The binder covers a patch of methylated-DNA--protein-cysteine methyltransferase from Alistipes where a short hydrophobic loop lies beside two helical stretches. Proline, valine, leucine and phenylalanine side chains give this surface a nonpolar middle, with glutamates at either end.

The target sequence is: MEEAQLLYVTTPVAELGITATPRAVTSVFFRAQPPTAASGAREVTRGEAQRLLREAADQLEEYFAGLRRRFTLPLELRGTPFQRAVWEAVGRIPYGEVRSYARIAAEIGRPGACRAVGMANHRNPAVLLIPCHRVVGSDGSLTGYAGGVEAKRLLLELERNYKCDTEPEAVSSNVSKETLF

The starting design, a minibinder of 69 residues, is: SREELIARYRELEARKAALEALKDEAMRRLQESSDGDEKLRYFQAAPDRLAEIIAAQRQMNEIILALRQ

Modelled complex:
């Protein structure tokens, strides 16, 4: 088995842990609430980290900088078929939008399963990469997020502020040419 | 010139380190605050600081590529 590595990243909402093998990111979690599965990964520094783990940290930093709206990281999801269906549906929620638990339940063909969807959403193995903060109560309530209501609110505020901004590639392509001013 | 690129790289490196120190201080205060409005203000300021750090790193990477030529 390829060895999984663990890297901690400080973000404006919390310190996050990322675990990855060379092939895939296997978790993203709040350091205060580590999953049992992360206990097998060897902790490394940013400089020691393998390529995929460094890329994951870079993309998270770009997200919090308002420069990234989508993640392009391979994920290895472990869960029941129902949990994976929920996480896949949640993964399709666009940046800056929200969906109700009821709508997610209907989307996966289980319209009576709102409570079970909420539980699966709470057990999200890769916070931010699977955007469970974008799932809210039908009344707008912000319960059911692993990082707590405050982190969820802050993430939604971030996305609201950058929803219609310029694509990051356009910004980065102009930087080197302007360095000589 | 090669000397100008190296000097620019060192300037960016120093600027990036200073920005990272400011980011770390802001994040520390954000984590220690018990006032939700204060937390939101620190949180709303964080993207600009992070974007400046990323821009500096990208410029440093471009200089490395130019120096390989």
């Amino acid at each position: 088995m390829e060895e999984a590595q663990l890297l901690y990243v400080t973000t404006p909402v919390a310190e996050l842990g990322i675990t990855a093998t060379p092939r895939a990111v296997t978790s993203v979690f709040f350091r205060a609430q580590p999953p049992t599965a992360a206990s097998g990964a060897r902790e490394v520094t940013r400089g020691e980290a393998q390529r995929l783990l460094r890329e994951a940290a870079d993309q998270l930093e770009e997200y919090f900088a308002g420069l990234r709206r989508r993640f392009t990281l391979p994920l290895e999801l472990r869960g029941t078929p129902f949990q994976r269906a929920v996480w896949e549906a949640v993964g399709r929620i666009p940046y800056g939008e929200v969906r109700s638990y009821a709508r997610i339940a209907a989307e996966i063909g289980r319209p009576g399963a709102c409570r079970a969807v909420g539980m699966a959403n709470h057990r999200n193995p890769a916070v931010l990469l699977i955007p469970c903060h974008r799932v809210v109560g039908s009344d707008g309530s912000l319960t059911g997020y692993a990082g707590g209501v405050e982190a969820k609110r802050l993430l939604l505020e971030l996305e609201r502020n950058y929803k219609c901004d310029t694509e990051p590639e356009a910004v980065s392509s102009n930087v080197s040419k302007e360095t000589l001013f | 010139s090669r000397e100008e690129l190296i000097a620019r790289y060192r300037e960016l490196e120093a600027r990036k380190a200073a920005l990272e120190a400011l980011k770390d201080e802001a994040m520390r205060r954000l984590q220690e605050s018990s006032d939700g409005d204060e937390k939101l203000r620190y949180f709303q300021a964080a993207p600009d600081r992070l974007a400046e750090i990323i821009a500096a790193q990208r410029q440093m990477n471009e200089i490395i590529l130019a120096l390989r030529q």

The binder's second helix makes most of the contacts, while its first helix reaches the target's loop around Pro12. All structures and effects on binding described here are computed, and none has been tested by experiment. Each design is built from, and compared with, the best one so far, called the parent.

## I54F

The binder's Ile54 rests against the target's Glu62 and Leu67. What happens with a phenylalanine in its place? The design ranks far lower, and the model finds no reliable placement for it. The rigid ring may be too bulky for the site, and Ile54 stays.

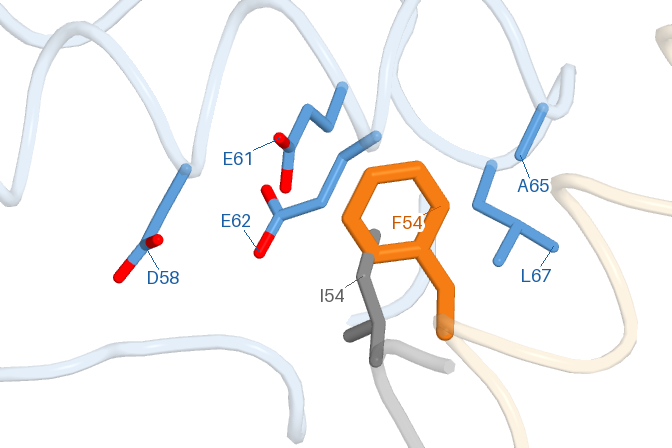
I54F near target Glu62, Ala65 and Leu67, with the old side chain in gray, the new one in orange and target residues in blue. Throughout, dashed lines are the polar contacts of just the one model drawn; the text follows the consensus of the predictions, so the two can differ.

## F43L

The binder's Phe43 sits among Pro12 and Val13 of the target's loop and Leu154 and Leu158 of a target helix. How does leucine, also hydrophobic, compare? It is strongly disfavored by the calculation, which yields no convincing complex. Leucine probably cannot fill the space between loop and helix as the ring does.

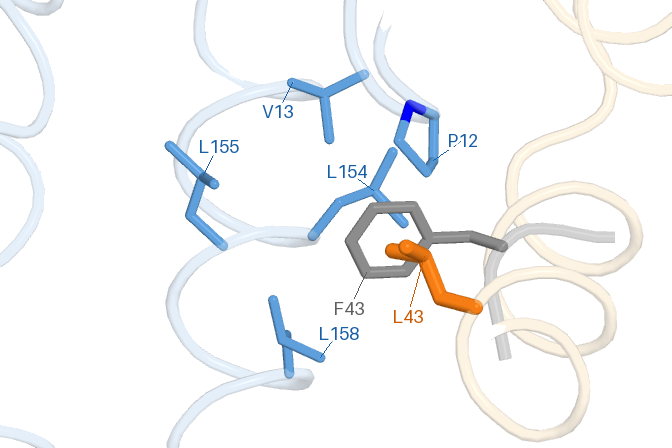
F43L among target Pro12, Val13, Leu154 and Leu158.

## D48V

Asp48 of the binder only grazes the target's Tyr162. What does valine do at such a marginal position? This design ranks higher and becomes the parent. Val48 still only grazes Tyr162, but the binder shifts, and its Met27 leaves target Thr10. These contacts do not explain the gain, though removing a charge beside a nonpolar surface may help.

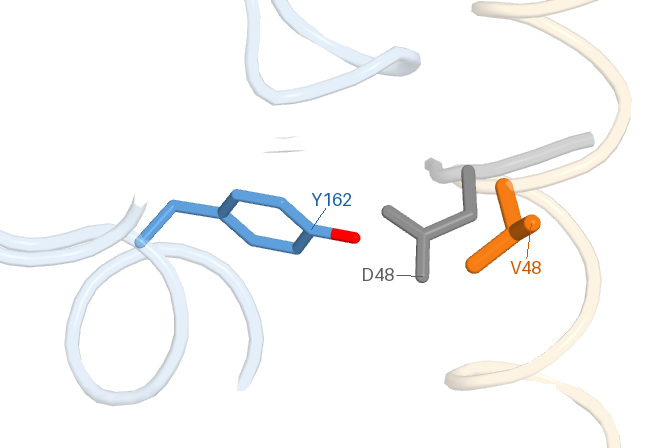
D48V beside target Tyr162, with the old binder laid onto the new pose.

## F43H

Histidine offers a different aromatic ring where the binder's Phe43 meets target Pro12, Val13, Leu154 and Leu158. Does the exchange matter? The design is predicted to bind far worse and has no dependable docking arrangement. A smaller, polar ring is likely a poor match for side chains that offer it no hydrogen bonds.

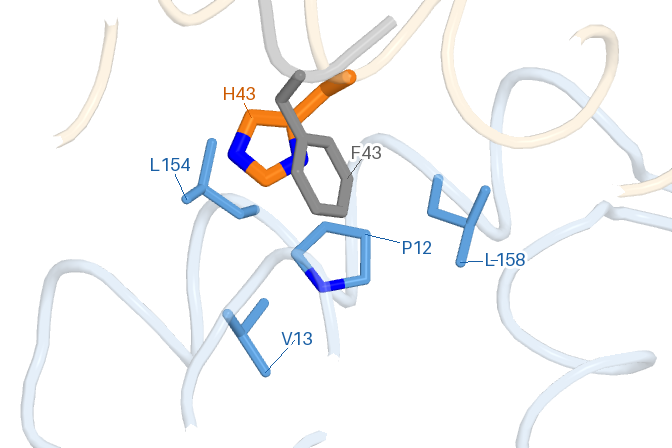
F43H laid onto the parent's pose, with target Pro12, Val13, Leu154 and Leu158.

## Q44V and A55L

The binder's Gln44 brushes the target's Glu157 and Asn161, while its Ala55 has no lasting contact. What follows when both become more hydrophobic? The pair ranks lower and is dropped. Val44 brushes only Asn161 and Leu55 finds no steady partner, although a shift returns binder Met27 to target Thr10. The added nonpolar surface seems to go unused, but neither substitution can be blamed alone.

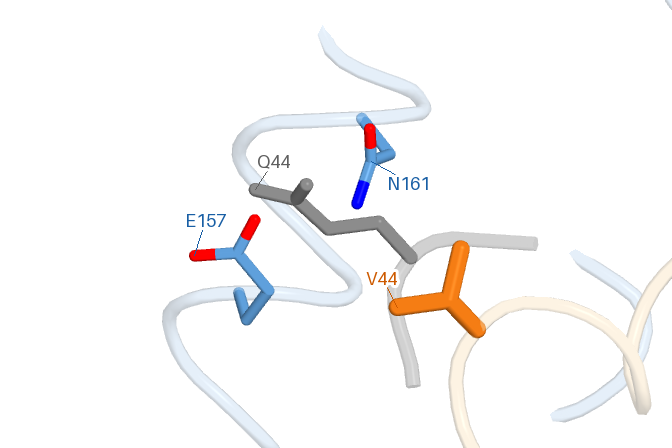
Q44V beside target Glu157 and Asn161.

## K39R

In the parent, Lys39 lies against the target's Glu150. How does arginine, with the same positive charge, fare? The ranking is essentially unchanged, so lysine remains. The binder shifts and Arg39 forms a salt bridge with Glu150, which suggests that either basic side chain suits this acidic edge.

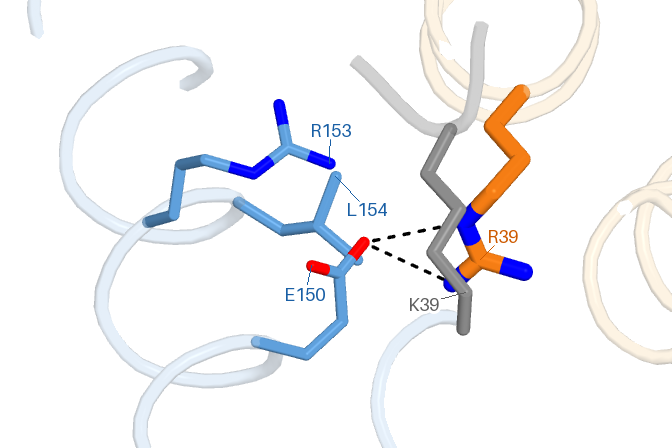
K39R with target Glu150, Arg153 and Leu154.

## F43R

Arginine has a flat, charged tip on a long stem. Can it take over the contacts of binder Phe43 with target Pro12, Val13, Leu154 and Leu158? By the model, this design is far less likely to bind, and no trustworthy pose emerges. Burying a charge among nonpolar side chains is presumably costly.

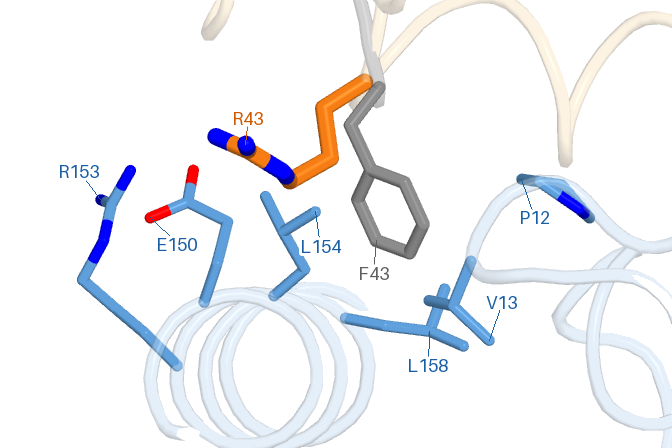
F43R laid onto the parent's pose, with target Pro12, Val13, Glu150, Leu154 and Leu158.

## L30F

Leu30, on the binder's first helix, touches the target's Pro12. What comes of enlarging it to phenylalanine? The calculation favors the substitution, and it is carried forward with Val48. Phe30 lies against target Leu154 instead of Pro12. As the binder shifts, its Met27 regains target Thr10 and its Ile54 loses target Leu67. The ring plausibly reaches hydrophobic surface that leucine leaves uncovered.

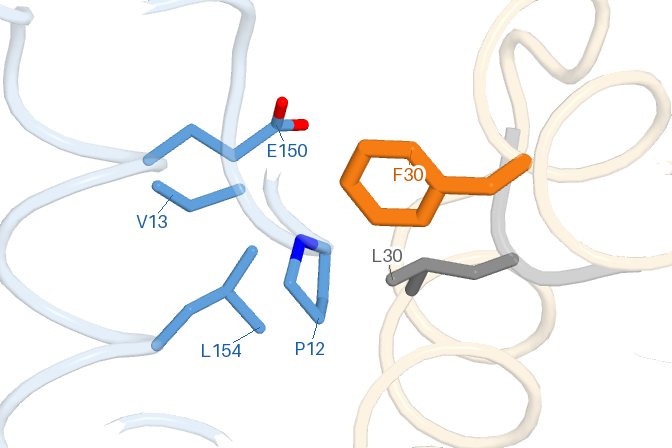
L30F with target Pro12, Val13, Glu150 and Leu154.

## Q44M and P47T

The binder's Gln44 makes only glancing contact with target Glu157 and Asn161, and its Pro47 rests on target Ala65 and Tyr162. How do methionine and threonine perform together? The design is predicted to bind better and becomes the parent.

Met44 nestles against target Asn161 and Tyr162, and Thr47 meets target Pro12 and Phe64. The binder resettles, so that its Leu50, Ala51 and Ile54 gain target Glu61, Ala65 and Leu67, respectively, while its Met27 loses target Thr11 and its Leu50 loses target Pro12. Methionine's flexible, nonpolar chain may suit the tyrosine, and replacing proline may relax the helix by restoring a backbone hydrogen bond. The two contributions cannot be separated.

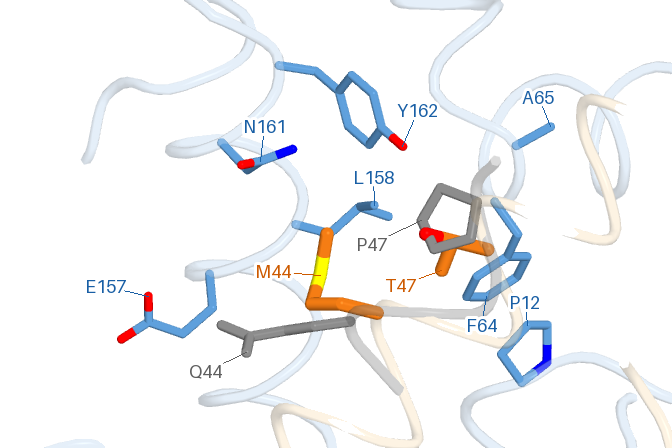
Q44M and P47T with target Pro12, Phe64, Ala65, Asn161 and Tyr162.

## F43I and L50T

The binder's Phe43 still contacts target Pro12, Val13, Leu154 and Leu158, and its Leu50 covers target Glu61, Phe64 and Ala65. What if both become smaller side chains that branch near the backbone? The design ranks far lower, with no credible bound arrangement. Lost nonpolar packing and a less stable helix are both possible causes, and the share of each substitution is unknown.

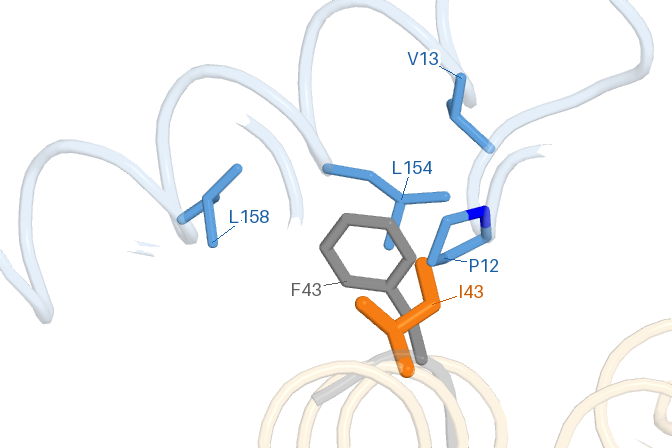
F43I laid onto the parent's pose, with target Pro12, Val13, Leu154 and Leu158.

## A51Y

The binder's small Ala51 touches the target's Ala65. Which way does a tyrosine move the prediction? It leaves the design about level with the parent, so alanine is kept. Tyr51 reaches target Leu67 as well as Ala65, and binder Phe43 picks up target Phe64. There appears to be room for a ring, but extra contact does not necessarily improve predicted binding.

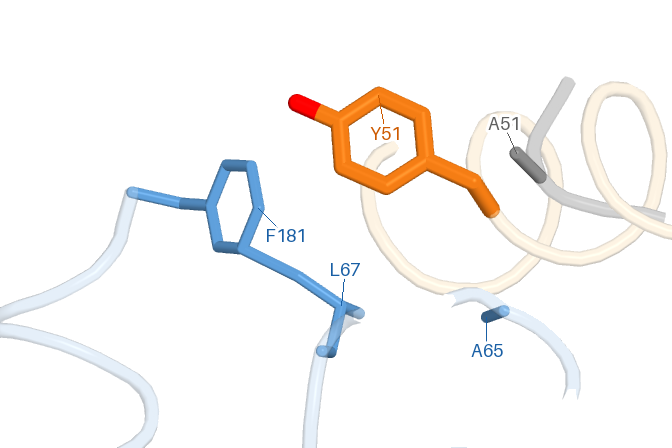
A51Y with target Ala65, Leu67 and Phe181.

## F43R with new neighbors

The parent has acquired Phe30, Met44 and Thr47 since the earlier F43R design, while its Phe43 still touches target Pro12, Val13, Leu154 and Leu158. How does arginine fare in this setting? It is again heavily disfavored, and the model cannot place the binder with confidence. The preference for phenylalanine therefore seems to come from the target's pocket itself.

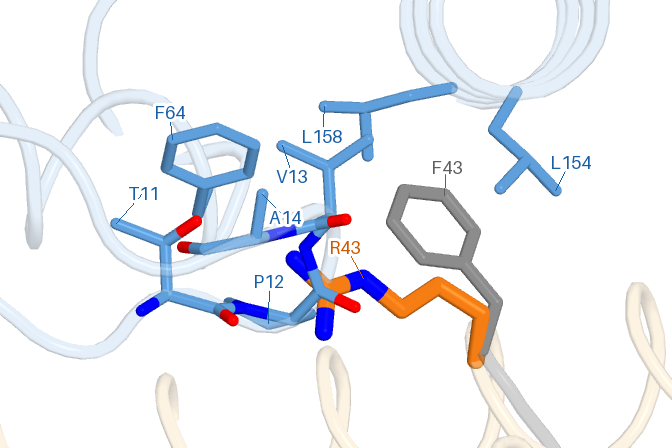
F43R laid onto the parent's pose, with target Pro12, Val13, Phe64, Leu154 and Leu158.

## V48S and I54H

The binder's Val48 skims target Tyr162, and its Ile54 lies against target Glu61, Glu62 and Leu67. What is the effect of making both polar? The model rates this design less likely to bind, so the parent stands.

Ser48 still skims Tyr162, but His54 keeps only Leu67. Binder Arg58 loses its salt bridge to target Glu62, although binder Leu50 regains target Pro12. A ring at position 54 may fit poorly, as I54F also suggests, but serine could contribute to the decline.

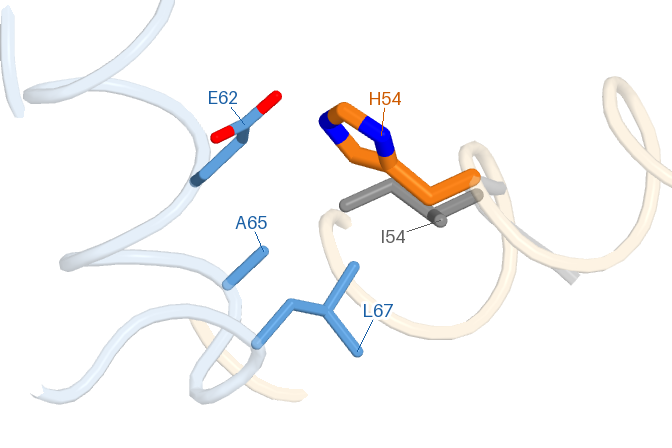
I54H with target Glu62, Ala65 and Leu67, the old binder laid onto the new pose.

## R58I

The binder's Arg58 forms a salt bridge with the target's Glu62. How does a hydrophobic isoleucine compare? It is predicted to bind worse, and arginine stays. Ile58 makes no persistent contact, and binder Ile54 loses target Glu61, while binder Phe43 gains target Phe64. The likely cost is the charge pairing, which a short, neutral side chain cannot supply.

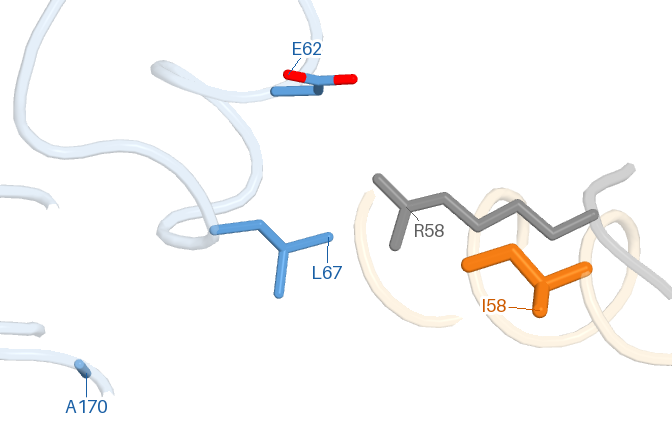
R58I with target Glu62, Leu67 and Ala170.

## L50Y

The binder's Leu50 lies across target Glu61, Phe64 and Ala65. What does the larger tyrosine do here? The design ranks far below the parent. Tyr50 keeps Ala65 but trades Glu61 and Phe64 for target Pro12. The binder's Lys39, Thr47 and Ile54 lose their packing against target Glu150, Pro12 and Glu61, respectively, though its Ala51 gains target Leu67. Losses so widely spread suggest that the ring disturbs the seating of the whole helix.

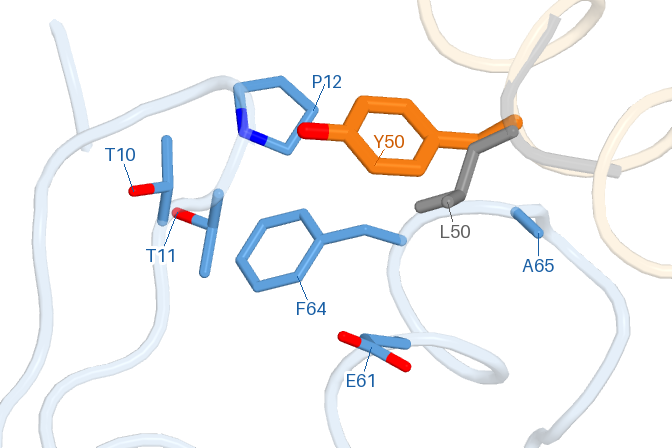
L50Y with target Pro12, Glu61, Phe64 and Ala65.

## What this target wants

The best design carries L30F, Q44M, P47T and D48V. It ranks far higher than the start, and its interface is modeled with confidence.

Its sequence is: SREELIARYRELEARKAALEALKDEAMRRFQESSDGDEKLRYFMAATVRLAEIIAAQRQMNEIILALRQ

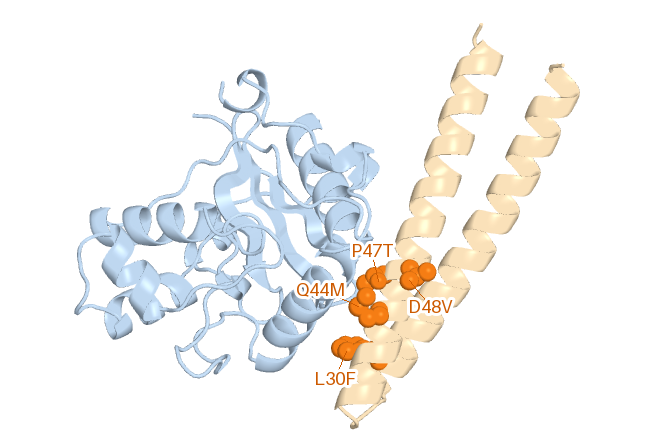
The whole final complex, with the target in pale blue, the binder in pale orange and the side chains that differ from the start as orange spheres.

The predictions favor a helix anchored by closely fitting hydrophobic side chains. The clearest case is binder Phe43, between the target's Pro12 and Val13 and its Leu154 and Leu158, where every smaller, polar or charged replacement tried is strongly disfavored. Further along, the model prefers the binder's aliphatic Leu50 and Ile54 over rings for covering the target from Glu61 to Leu67.

Around this core, the calculation favors binder Phe30 against target Leu154, the binder's Met44 and Thr47 as a pair, and valine over aspartate at binder position 48. Position 51 accepts alanine or tyrosine about equally. At the ends, the favored design meets acidic residues with positive charge: lysine, or equally arginine, at position 39 faces target Glu150, and Arg58 pairs with target Glu62. The predictions argue against giving up that pairing, putting rings at positions 50 and 54, or replacing the phenylalanine at position 43.